# An antibody Fv against a mycobacterial toxin-antitoxin protein

The target comes from a Mycobacteriaceae toxin-antitoxin system.

Target sequence: MPAHAKGERKAYTVRPPIEAVPLLEEKFAQSGVSSMAQYMADLLAIHAGRPDLVRELGKVDKEVLPLAM

Starting Fv, numbered sequentially along each chain: VH: QVQLVQSGAEVKKPGASVKVSCKASGYTFTSFNIHWVRQAPGQGLEWMGTINPRNGNTNYAQKFQGRVSMTRDTSTSTVYMELSSLRYEDTAVYYCARPGSYSIGGIYIPAAGGLYYWGQGTLVTVSS VL: QSVLTQPASVSGSPGQSITISCTGTSSDDGYLETVSWYQQHPGKAPKLMIYEVSKRPSGVSSRFSGSKSGNTASLTISGLQAEDEADYYCFSLVKIYTYVFGGGTKLTVL

This is the structural model for those sequences.
């Protein structure tokens, strides 16, 4: 029943460049998100312009501006 | 505003245990891992481990494996670091720290390795 | 080997530039892409100066810059000022889920 617990989902296989992998894994590890799959799904929702579909990523208060983009 | 507030200084005897708390506020507690870092007097910074506050998963530096336990209480937004079988060389200031974040599309994403927020530190003194 | 090597000390005069190195064991796994740098004055918690090799947090002077070449990350401080006198640490993944601080570098401003 996991698919229904999160709504309908589509799987993709991705192969990030090896130099990007430590950055991705570290950002995931720092995020408190429950899995890399959930982390990537949340990033894709943001990129698609649907931040309302984010489940776990980005719960930081708006008043916190610690790092420049 | 993000704050990490730690418990007060402790004096312990060799062989005892110490449990330091770190109360988080100003952000969603479960959205960022917490790191523990210590610094013995006159020495450098030493990474001890991390805890994921959402699920309680931990990763410890090999040096502390078997002596350190990190836990959290989501109802109080608090993480704990417990160090057992204390030795004189465990005398140090113990810090909790959290990564910074940056915004993409209105969503805050943690920095890789960038520990922006630090607790005030907790001095643990091990003496007989 | 899971070590980040820094020089024990560096010095410079006001207005000069100095560079602090942080050398890992291998660059081909990409872990040093996670390097960050911390300034620590006596009795204070560390302050994040640089993250992800070269990115500067809001409120950190542009006199501080970071770079990486091979298995060595570098922190450069230009226009050296008296308040830059502090200890400096690099911090990075050295393998999955395992972080290490460098041994630290004492910067003296003469």
């Amino acid at each position: 029943m996991p698919a229904h617990a999160k709504g309908e989902r589509k799987a993709y296989t991705v192969r990030p460049p090896i130099e990007a992998v430590p950055l991705l894994e570290e950002k995931f590890a720092q995020s408190g998100v429950s899995s890399m799959a959930q982390y990537m799904a949340d990033l894709l929702a943001i990129h698609a312009g649907r931040p309302d579909l984010v489940r776990e990523l980005g719960k930081v208060d708006k008043e916190v501006l610690p790092l420049a983009m | 505003q993000v704050q990490l507030v730690q418990s007060g200084a402790e004096v312990k005897k060799p062989g005892a245990s110490v449990k330091v708390s770190c109360k988080a506020s100003g952000y969603t507690f479960t959205s960022f891992n917490i790191h523990w870092v210590r610094q013995a007097p006159g020495q450098g910074l030493e990474w001890m481990g991390t805890i994921n506050p959402r699920n309680g998963n931990t990763n410890y530096a090999q040096k502390f494996q078997g002596r350190v336990s990190m836990t959290r209480d989501t109802s109080t937004s608090t993480v704990y670091m417990e160090l057992s079988s204390l030795r004189y060389e465990d005398t140090a200031v113990y810090y909790c720290a959290r990564p910074g974040s940056y915004s993409i599309g209105g969503i805050y994403i943690p920095a890789a390795g960038g520990l922006y927020y630090w607790g005030q530190g907790t001095l643990v003194t091990v003496s007989s | 080997q899971s070590v980040l090597t820094q020089p024990a000390s560096v010095s410079g005069s006001p207005g000069q530039s100095i560079t602090i190195s942080c050398t890992g064991t291998s660059s081909d796994d990409g872990y040093l892409e996670t390097v960050s740098w911390y300034q620590q004055h006596p009795g204070k918690a560390p302050k994040l100066m640089i993250y992800e090799v070269s990115k500067r947090p809001s409120g950190v002077s542009s006199r501080f810059s970071g770079s990486k070449s091979g298995n060595t990350a570098s922190l450069t401080i230009s226009g050296l000022q008296a308040e830059d006198e502090a200890d400096y640490y690099c911090f990075s993944l050295v393998k999955i889920y395992t972080y290490v601080f460098g041994g630290g570098t004492k910067l003296t401003v003469l």

All structures and binding effects here are computed, and none has been measured.

## CDR-H3 and the surrounding loops

Round 1 makes heavy-chain Y108W and Y116L in CDR-H3. The starting Fv, our template, has no reliable placement on the target, so we cannot say what either tyrosine touches. The prediction is no real change from the template, which we keep. The variant's placement is also uncertain.

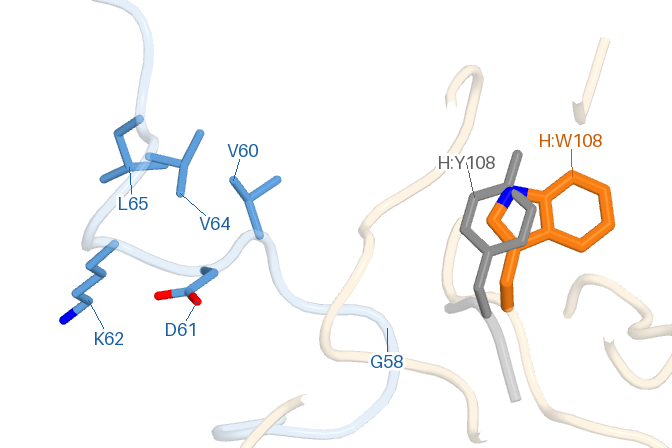
Heavy-chain Y108W near target Gly58, Val60 and Leu65, with the old side chain gray, the new one orange and target residues blue. Each close-up shows one of several predicted models, with close polar atoms joined by dashes; the discussion ignores those that don't recur across predictions.

Round 2 pairs heavy-chain A112Y with light-chain Y31V, again with no known contacts. Relative to the template, they make a poorer predicted binder and are dropped. Without a dependable structure, the reason stays open.

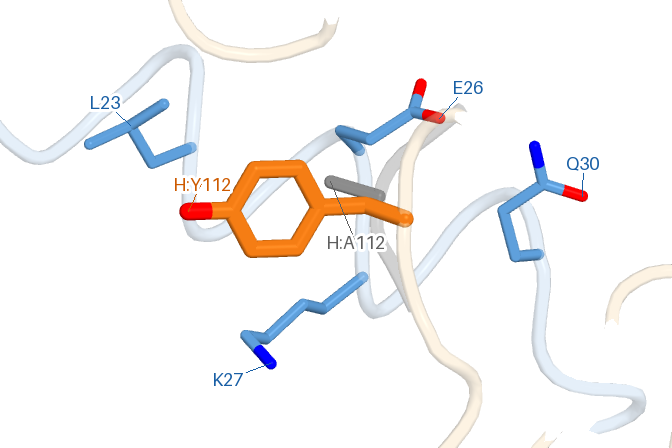
Heavy-chain A112Y near target Glu26, Lys27 and Gln30.

Round 3 combines heavy-chain N33Y and I104S with light-chain G30M and Y97L. Predicted binding stays about level, and the template stands. Mutations across four loops still leave the complex undefined.

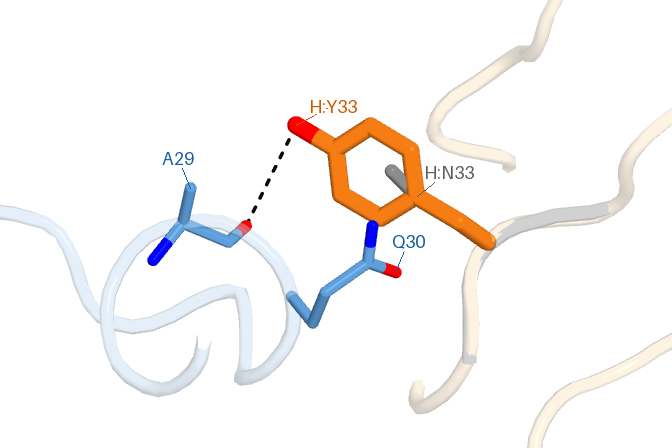
Heavy-chain N33Y near target Ala29 and Gln30, with the old binder superimposed on the new pose.

Round 4 makes light-chain P57V and Y99G. The modelled interaction is weaker than the template's, so neither is kept. There are no trustworthy contacts to explain it.

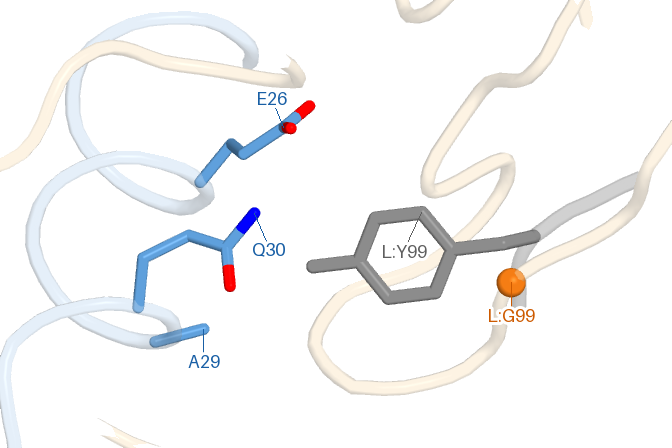
Light-chain Y99G near target Glu26, Ala29 and Gln30.

Round 5 makes heavy-chain N33A and Y108L with light-chain I96F. The prediction is a large improvement, and this becomes the template. The Fv now has a defined placement. Heavy-chain Ala33 lies against target Gln30, their backbones hydrogen-bonded. Heavy-chain Leu108 forms a similar bond with target Gly58 and packs against it, Lys59, Val60 and Leu65. Light-chain Phe96 has no persistent partner. The smaller heavy-chain residues may let the backbones meet, though no mutation is tested alone.

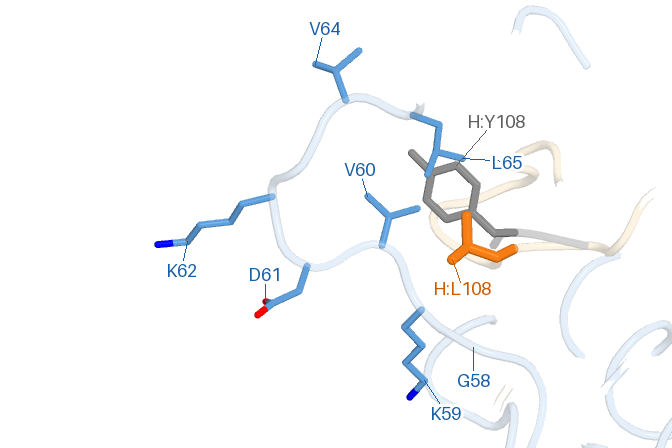
Heavy-chain Y108L near target Gly58, Lys59, Val60 and Leu65.

## The target's Glu26 helix and nearby loops

Round 6 makes heavy-chain N52S, A112I and Y116D with light-chain Y97F. Heavy-chain Asn52 hydrogen-bonds to the backbone of target Val33, Ala112 rests on target Glu26 and Lys27, and Tyr116 on target Leu67. Light-chain Tyr97 meets target Glu25 and Ala29. The result is a far poorer predicted binder, which we discard. It loses its defined placement, perhaps because isoleucine crowds the helix or serine cannot reach asparagine's partner.

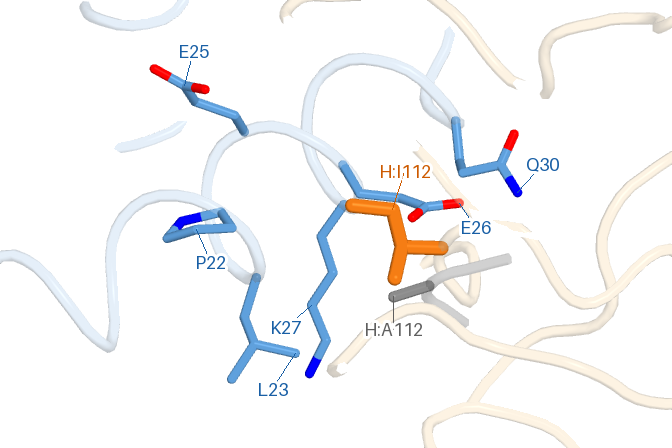
Heavy-chain A112I, superimposed on the earlier pose, near target Glu26 and Lys27.

Round 7 makes heavy-chain N55D, S101G and L108G with light-chain Y51H. Heavy-chain Asn55 and Ser101 only graze the target, whereas Leu108 lies along its Gly58 loop and light-chain Tyr51 contacts target Met69. Predicted binding goes down, and the template stays. Heavy-chain Gly108 keeps the backbone bond but loses the packing, and light-chain His51 makes no lasting contact. Less buried nonpolar surface and a floppier CDR-H3 are plausible costs.

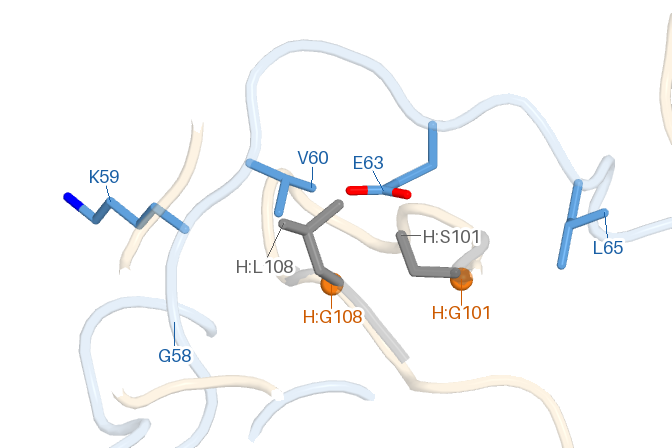
Heavy-chain L108G and S101G near target Gly58, Val60 and Leu65.

Round 8 makes heavy-chain A33H and R54H with light-chain T34F. Heavy-chain Ala33 sits on target Gln30, while heavy-chain Arg54 forms a salt bridge with target Glu56 and hydrogen-bonds to the target backbone there and at Gly32. Light-chain Thr34 hydrogen-bonds to target Glu26. The modelled interaction is much weaker, and the set is dropped. No reliable complex remains. Histidine lacks arginine's reach and dependable charge, and rings may not fit the two smaller sites.

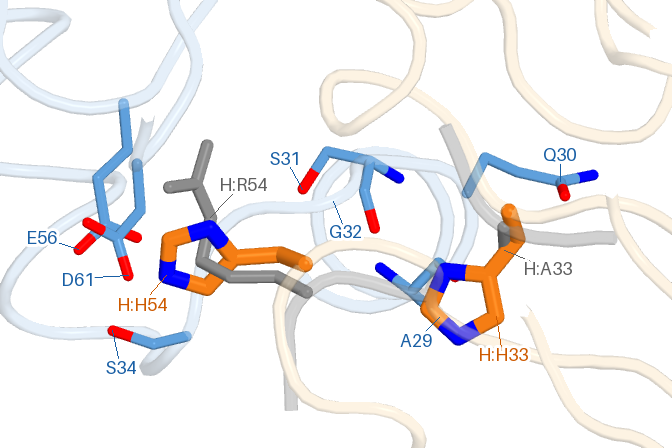
Heavy-chain R54H and A33H near target Gln30, Gly32 and Glu56.

Round 9 makes heavy-chain S101T and G106A with light-chain L93F. Heavy-chain Ser101 brushes the target's tail, heavy-chain Gly106 pairs backbones with target Val60, and light-chain Leu93 touches target Glu26. The prediction is essentially no change, so we keep the template. Heavy-chain Ala106 preserves the backbone bond, and light-chain Phe93 adds target Glu25. Elsewhere the light chain gains target Pro22 and Phe28 but loses Met69, changes that may offset each other.

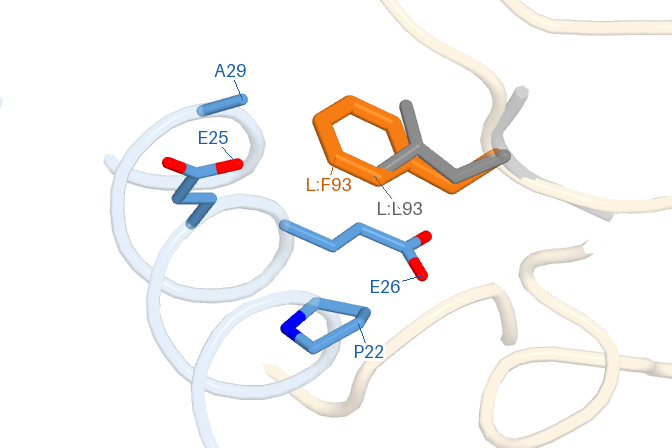
Light-chain L93F near target Pro22, Glu25 and Glu26.

Round 10 makes heavy-chain G113R and Y117I. The backbone of Gly113 hydrogen-bonds to target Glu26, and Tyr117 skims target Pro66. Relative to the template, this is a poorer predicted binder and is set aside. Yet heavy-chain Arg113 forms a salt bridge with target Glu26, Ile117 meets target Leu67, and contacts appear at target Glu63 and Val64. These gains do not explain the result; an added salt bridge need not mean better predicted binding.

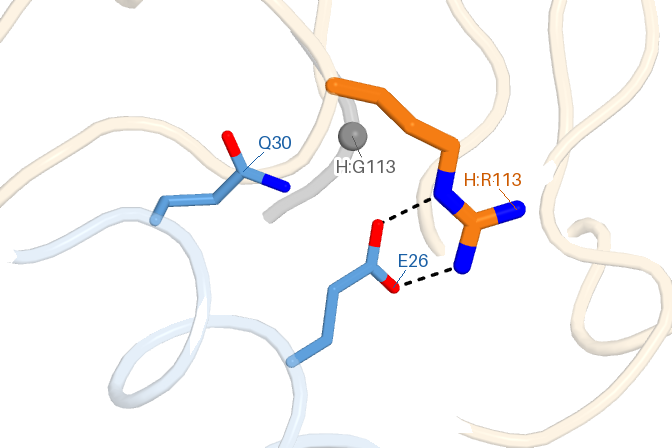
Heavy-chain G113R near target Glu26 and Gln30.

## The CDR-H3 tip and the light-chain rim

Round 11 makes heavy-chain S31D and G105Q. Ser31 pairs backbones with target Gly32, and Gly105 just reaches target Pro51. Predicted binding goes up, and both join the template. Heavy-chain Asp31 keeps the bond and adds contact with target Gly58. Heavy-chain Gln105 packs against target Ile46 and Pro51 and hydrogen-bonds to the Ile46 backbone. Glutamine plausibly fills space that glycine leaves empty, although either mutation could supply the gain.

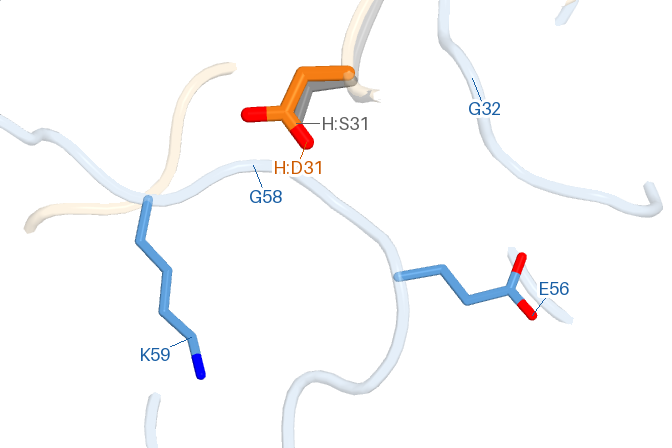
Heavy-chain S31D near target Gly32, Gly58 and Lys59.

Round 12 makes heavy-chain G106V with light-chain D29Y and L93D. Heavy-chain Gly106 bonds to target Val60, light-chain Asp29 has no regular partner, and light-chain Leu93 rests on target Glu26. The modelled interaction is far weaker, and the template stays. The Fv can no longer be placed reliably. Branched valine may obstruct the backbone pairing that alanine allows, and aspartate may repel target Glu26.

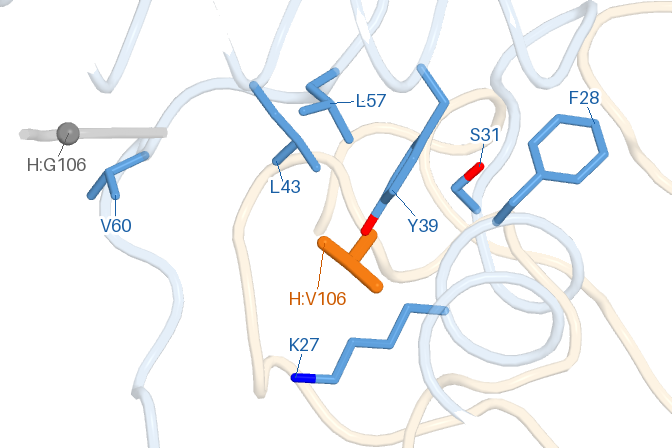
Heavy-chain G106V, superimposed on the earlier pose, near target Leu43, Leu57 and Val60.

Round 13 makes heavy-chain Y117R with light-chain S58K and Y97L. Of the old residues, only light-chain Tyr97 consistently touches the target, at Glu25, Phe28 and Ala29. The prediction is no appreciable change, and the template stands. Light-chain Leu97 retains only target Ala29, light-chain Lys58 reaches target Ala68, and light-chain Tyr99 loses its hydrogen bond to target Glu26. The lost contacts seem either dispensable or compensated.

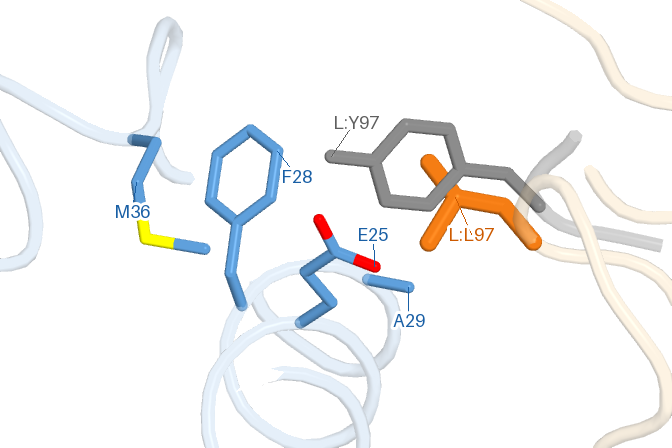
Light-chain Y97L near target Glu25, Phe28 and Ala29.

Round 14 makes heavy-chain I104E with light-chain Y31F, E33S and Y99N. Heavy-chain Ile104 touches target Ile46. In the light chain, Tyr31 meets target Pro22 and hydrogen-bonds to target Glu25, Glu33 contacts target Leu23, and Tyr99 hydrogen-bonds to target Glu26. The result is a better predicted binder and becomes the template.

Heavy-chain Glu104 still touches target Ile46, light-chain Phe31 keeps target Pro22, and light-chain Asn99 keeps the hydrogen bond. Light-chain Glu52, Leu93 and Phe96 gain packing on target Leu23, Pro22 and Val21, respectively, while heavy-chain Gly113 and light-chain Tyr97 lose contacts. Smaller side chains may let the light chain settle onto this nonpolar stretch, but the credit belongs to the whole set.

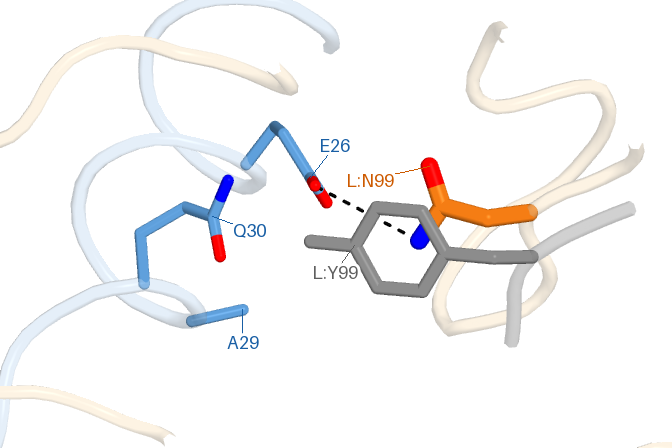
Light-chain Y99N near target Glu26, Ala29 and Gln30.

Round 15 makes heavy-chain L108A with light-chain F31M and P57Y. Heavy-chain Leu108 covers target Gly58 through Val60, light-chain Phe31 sits on target Pro22, and light-chain Pro57 has no stable contact. Predicted binding goes down, so the set is dropped. Heavy-chain Ala108 keeps the backbone bond but packs only against target Val60. Light-chain Met31 disengages, and neighbouring contacts with target Val21 and Pro22 go too. Thinner packing at both sites is the likely cost.

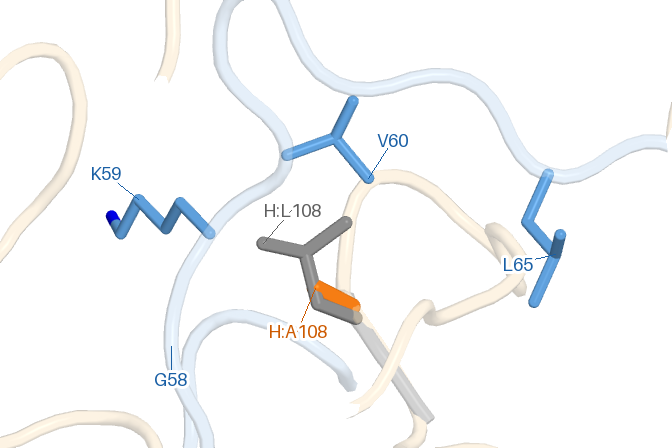
Heavy-chain L108A near target Gly58, Lys59 and Val60.

Round 16 makes heavy-chain I107Y with light-chain F31E and S58I. Heavy-chain Ile107 nestles among target Ile46, Pro51, Val54, Leu57 and Lys59. Light-chain Phe31 covers target Pro22, and light-chain Ser58 grazes target Ala68. The modelled interaction is much weaker, and the template stays. The complex becomes undefined, possibly because tyrosine overfills the isoleucine's site or glutamate puts charge against a nonpolar surface.

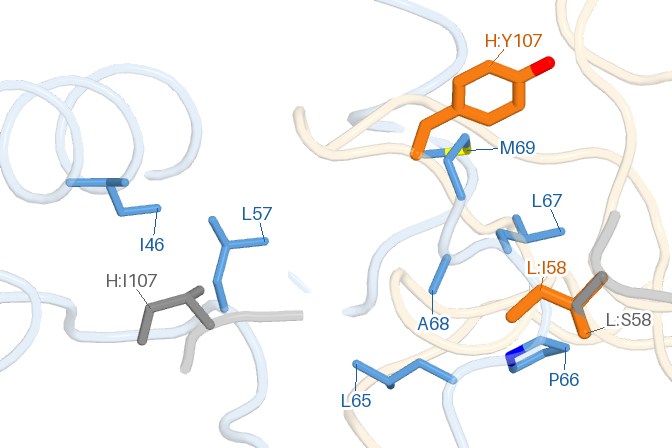
Heavy-chain I107Y and light-chain S58I, superimposed on the earlier pose, near target Ile46, Leu57 and Ala68.

## The whole interface

The best design is that of round 14, carrying heavy-chain S31D, N33A, I104E, G105Q and Y108L with light-chain Y31F, E33S, I96F and Y99N. It is predicted to bind far better than the start, with moderate confidence in the interface.

Final sequence: VH: QVQLVQSGAEVKKPGASVKVSCKASGYTFTDFAIHWVRQAPGQGLEWMGTINPRNGNTNYAQKFQGRVSMTRDTSTSTVYMELSSLRYEDTAVYYCARPGSYSEQGILIPAAGGLYYWGQGTLVTVSS VL: QSVLTQPASVSGSPGQSITISCTGTSSDDGFLSTVSWYQQHPGKAPKLMIYEVSKRPSGVSSRFSGSKSGNTASLTISGLQAEDEADYYCFSLVKFYTNVFGGGTKLTVL

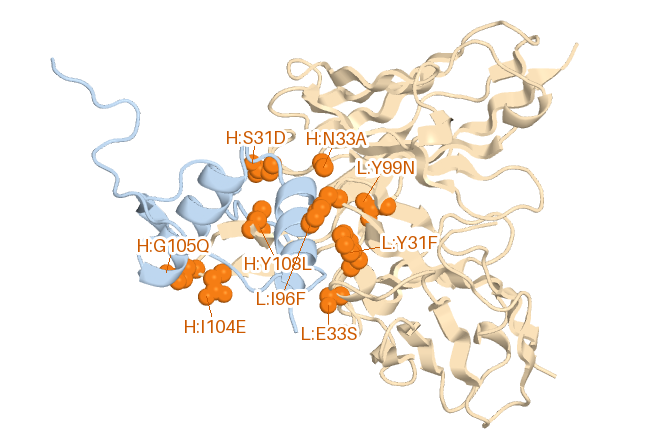
The final complex, with the target pale blue, the binder pale orange and side chains that differ from the start as orange spheres.

Because mutations come in groups, preferences at single positions are inferences. The predictions favor a CDR-H3 that pairs backbones with target Gly58 and Val60 and adds aliphatic packing nearby. In the heavy chain, that means glutamine at 105, glycine or alanine at 106, isoleucine at 107 and leucine at 108. They also favor small heavy-chain residues at 33 and 112 against the target helix, with Asn52 bonding to the target backbone and Arg54 to target Glu56.

In the light chain, they favor nonpolar Phe31, Leu93 and Phe96 around target Val21 and Pro22, a hydrogen-bond donor at 99 for target Glu26, and acidic Glu52 opposite target Lys27. They disfavor bulk at the close approaches, trimming heavy-chain Leu108, removing the ring at light-chain 31, and placing an acid beside target Glu26.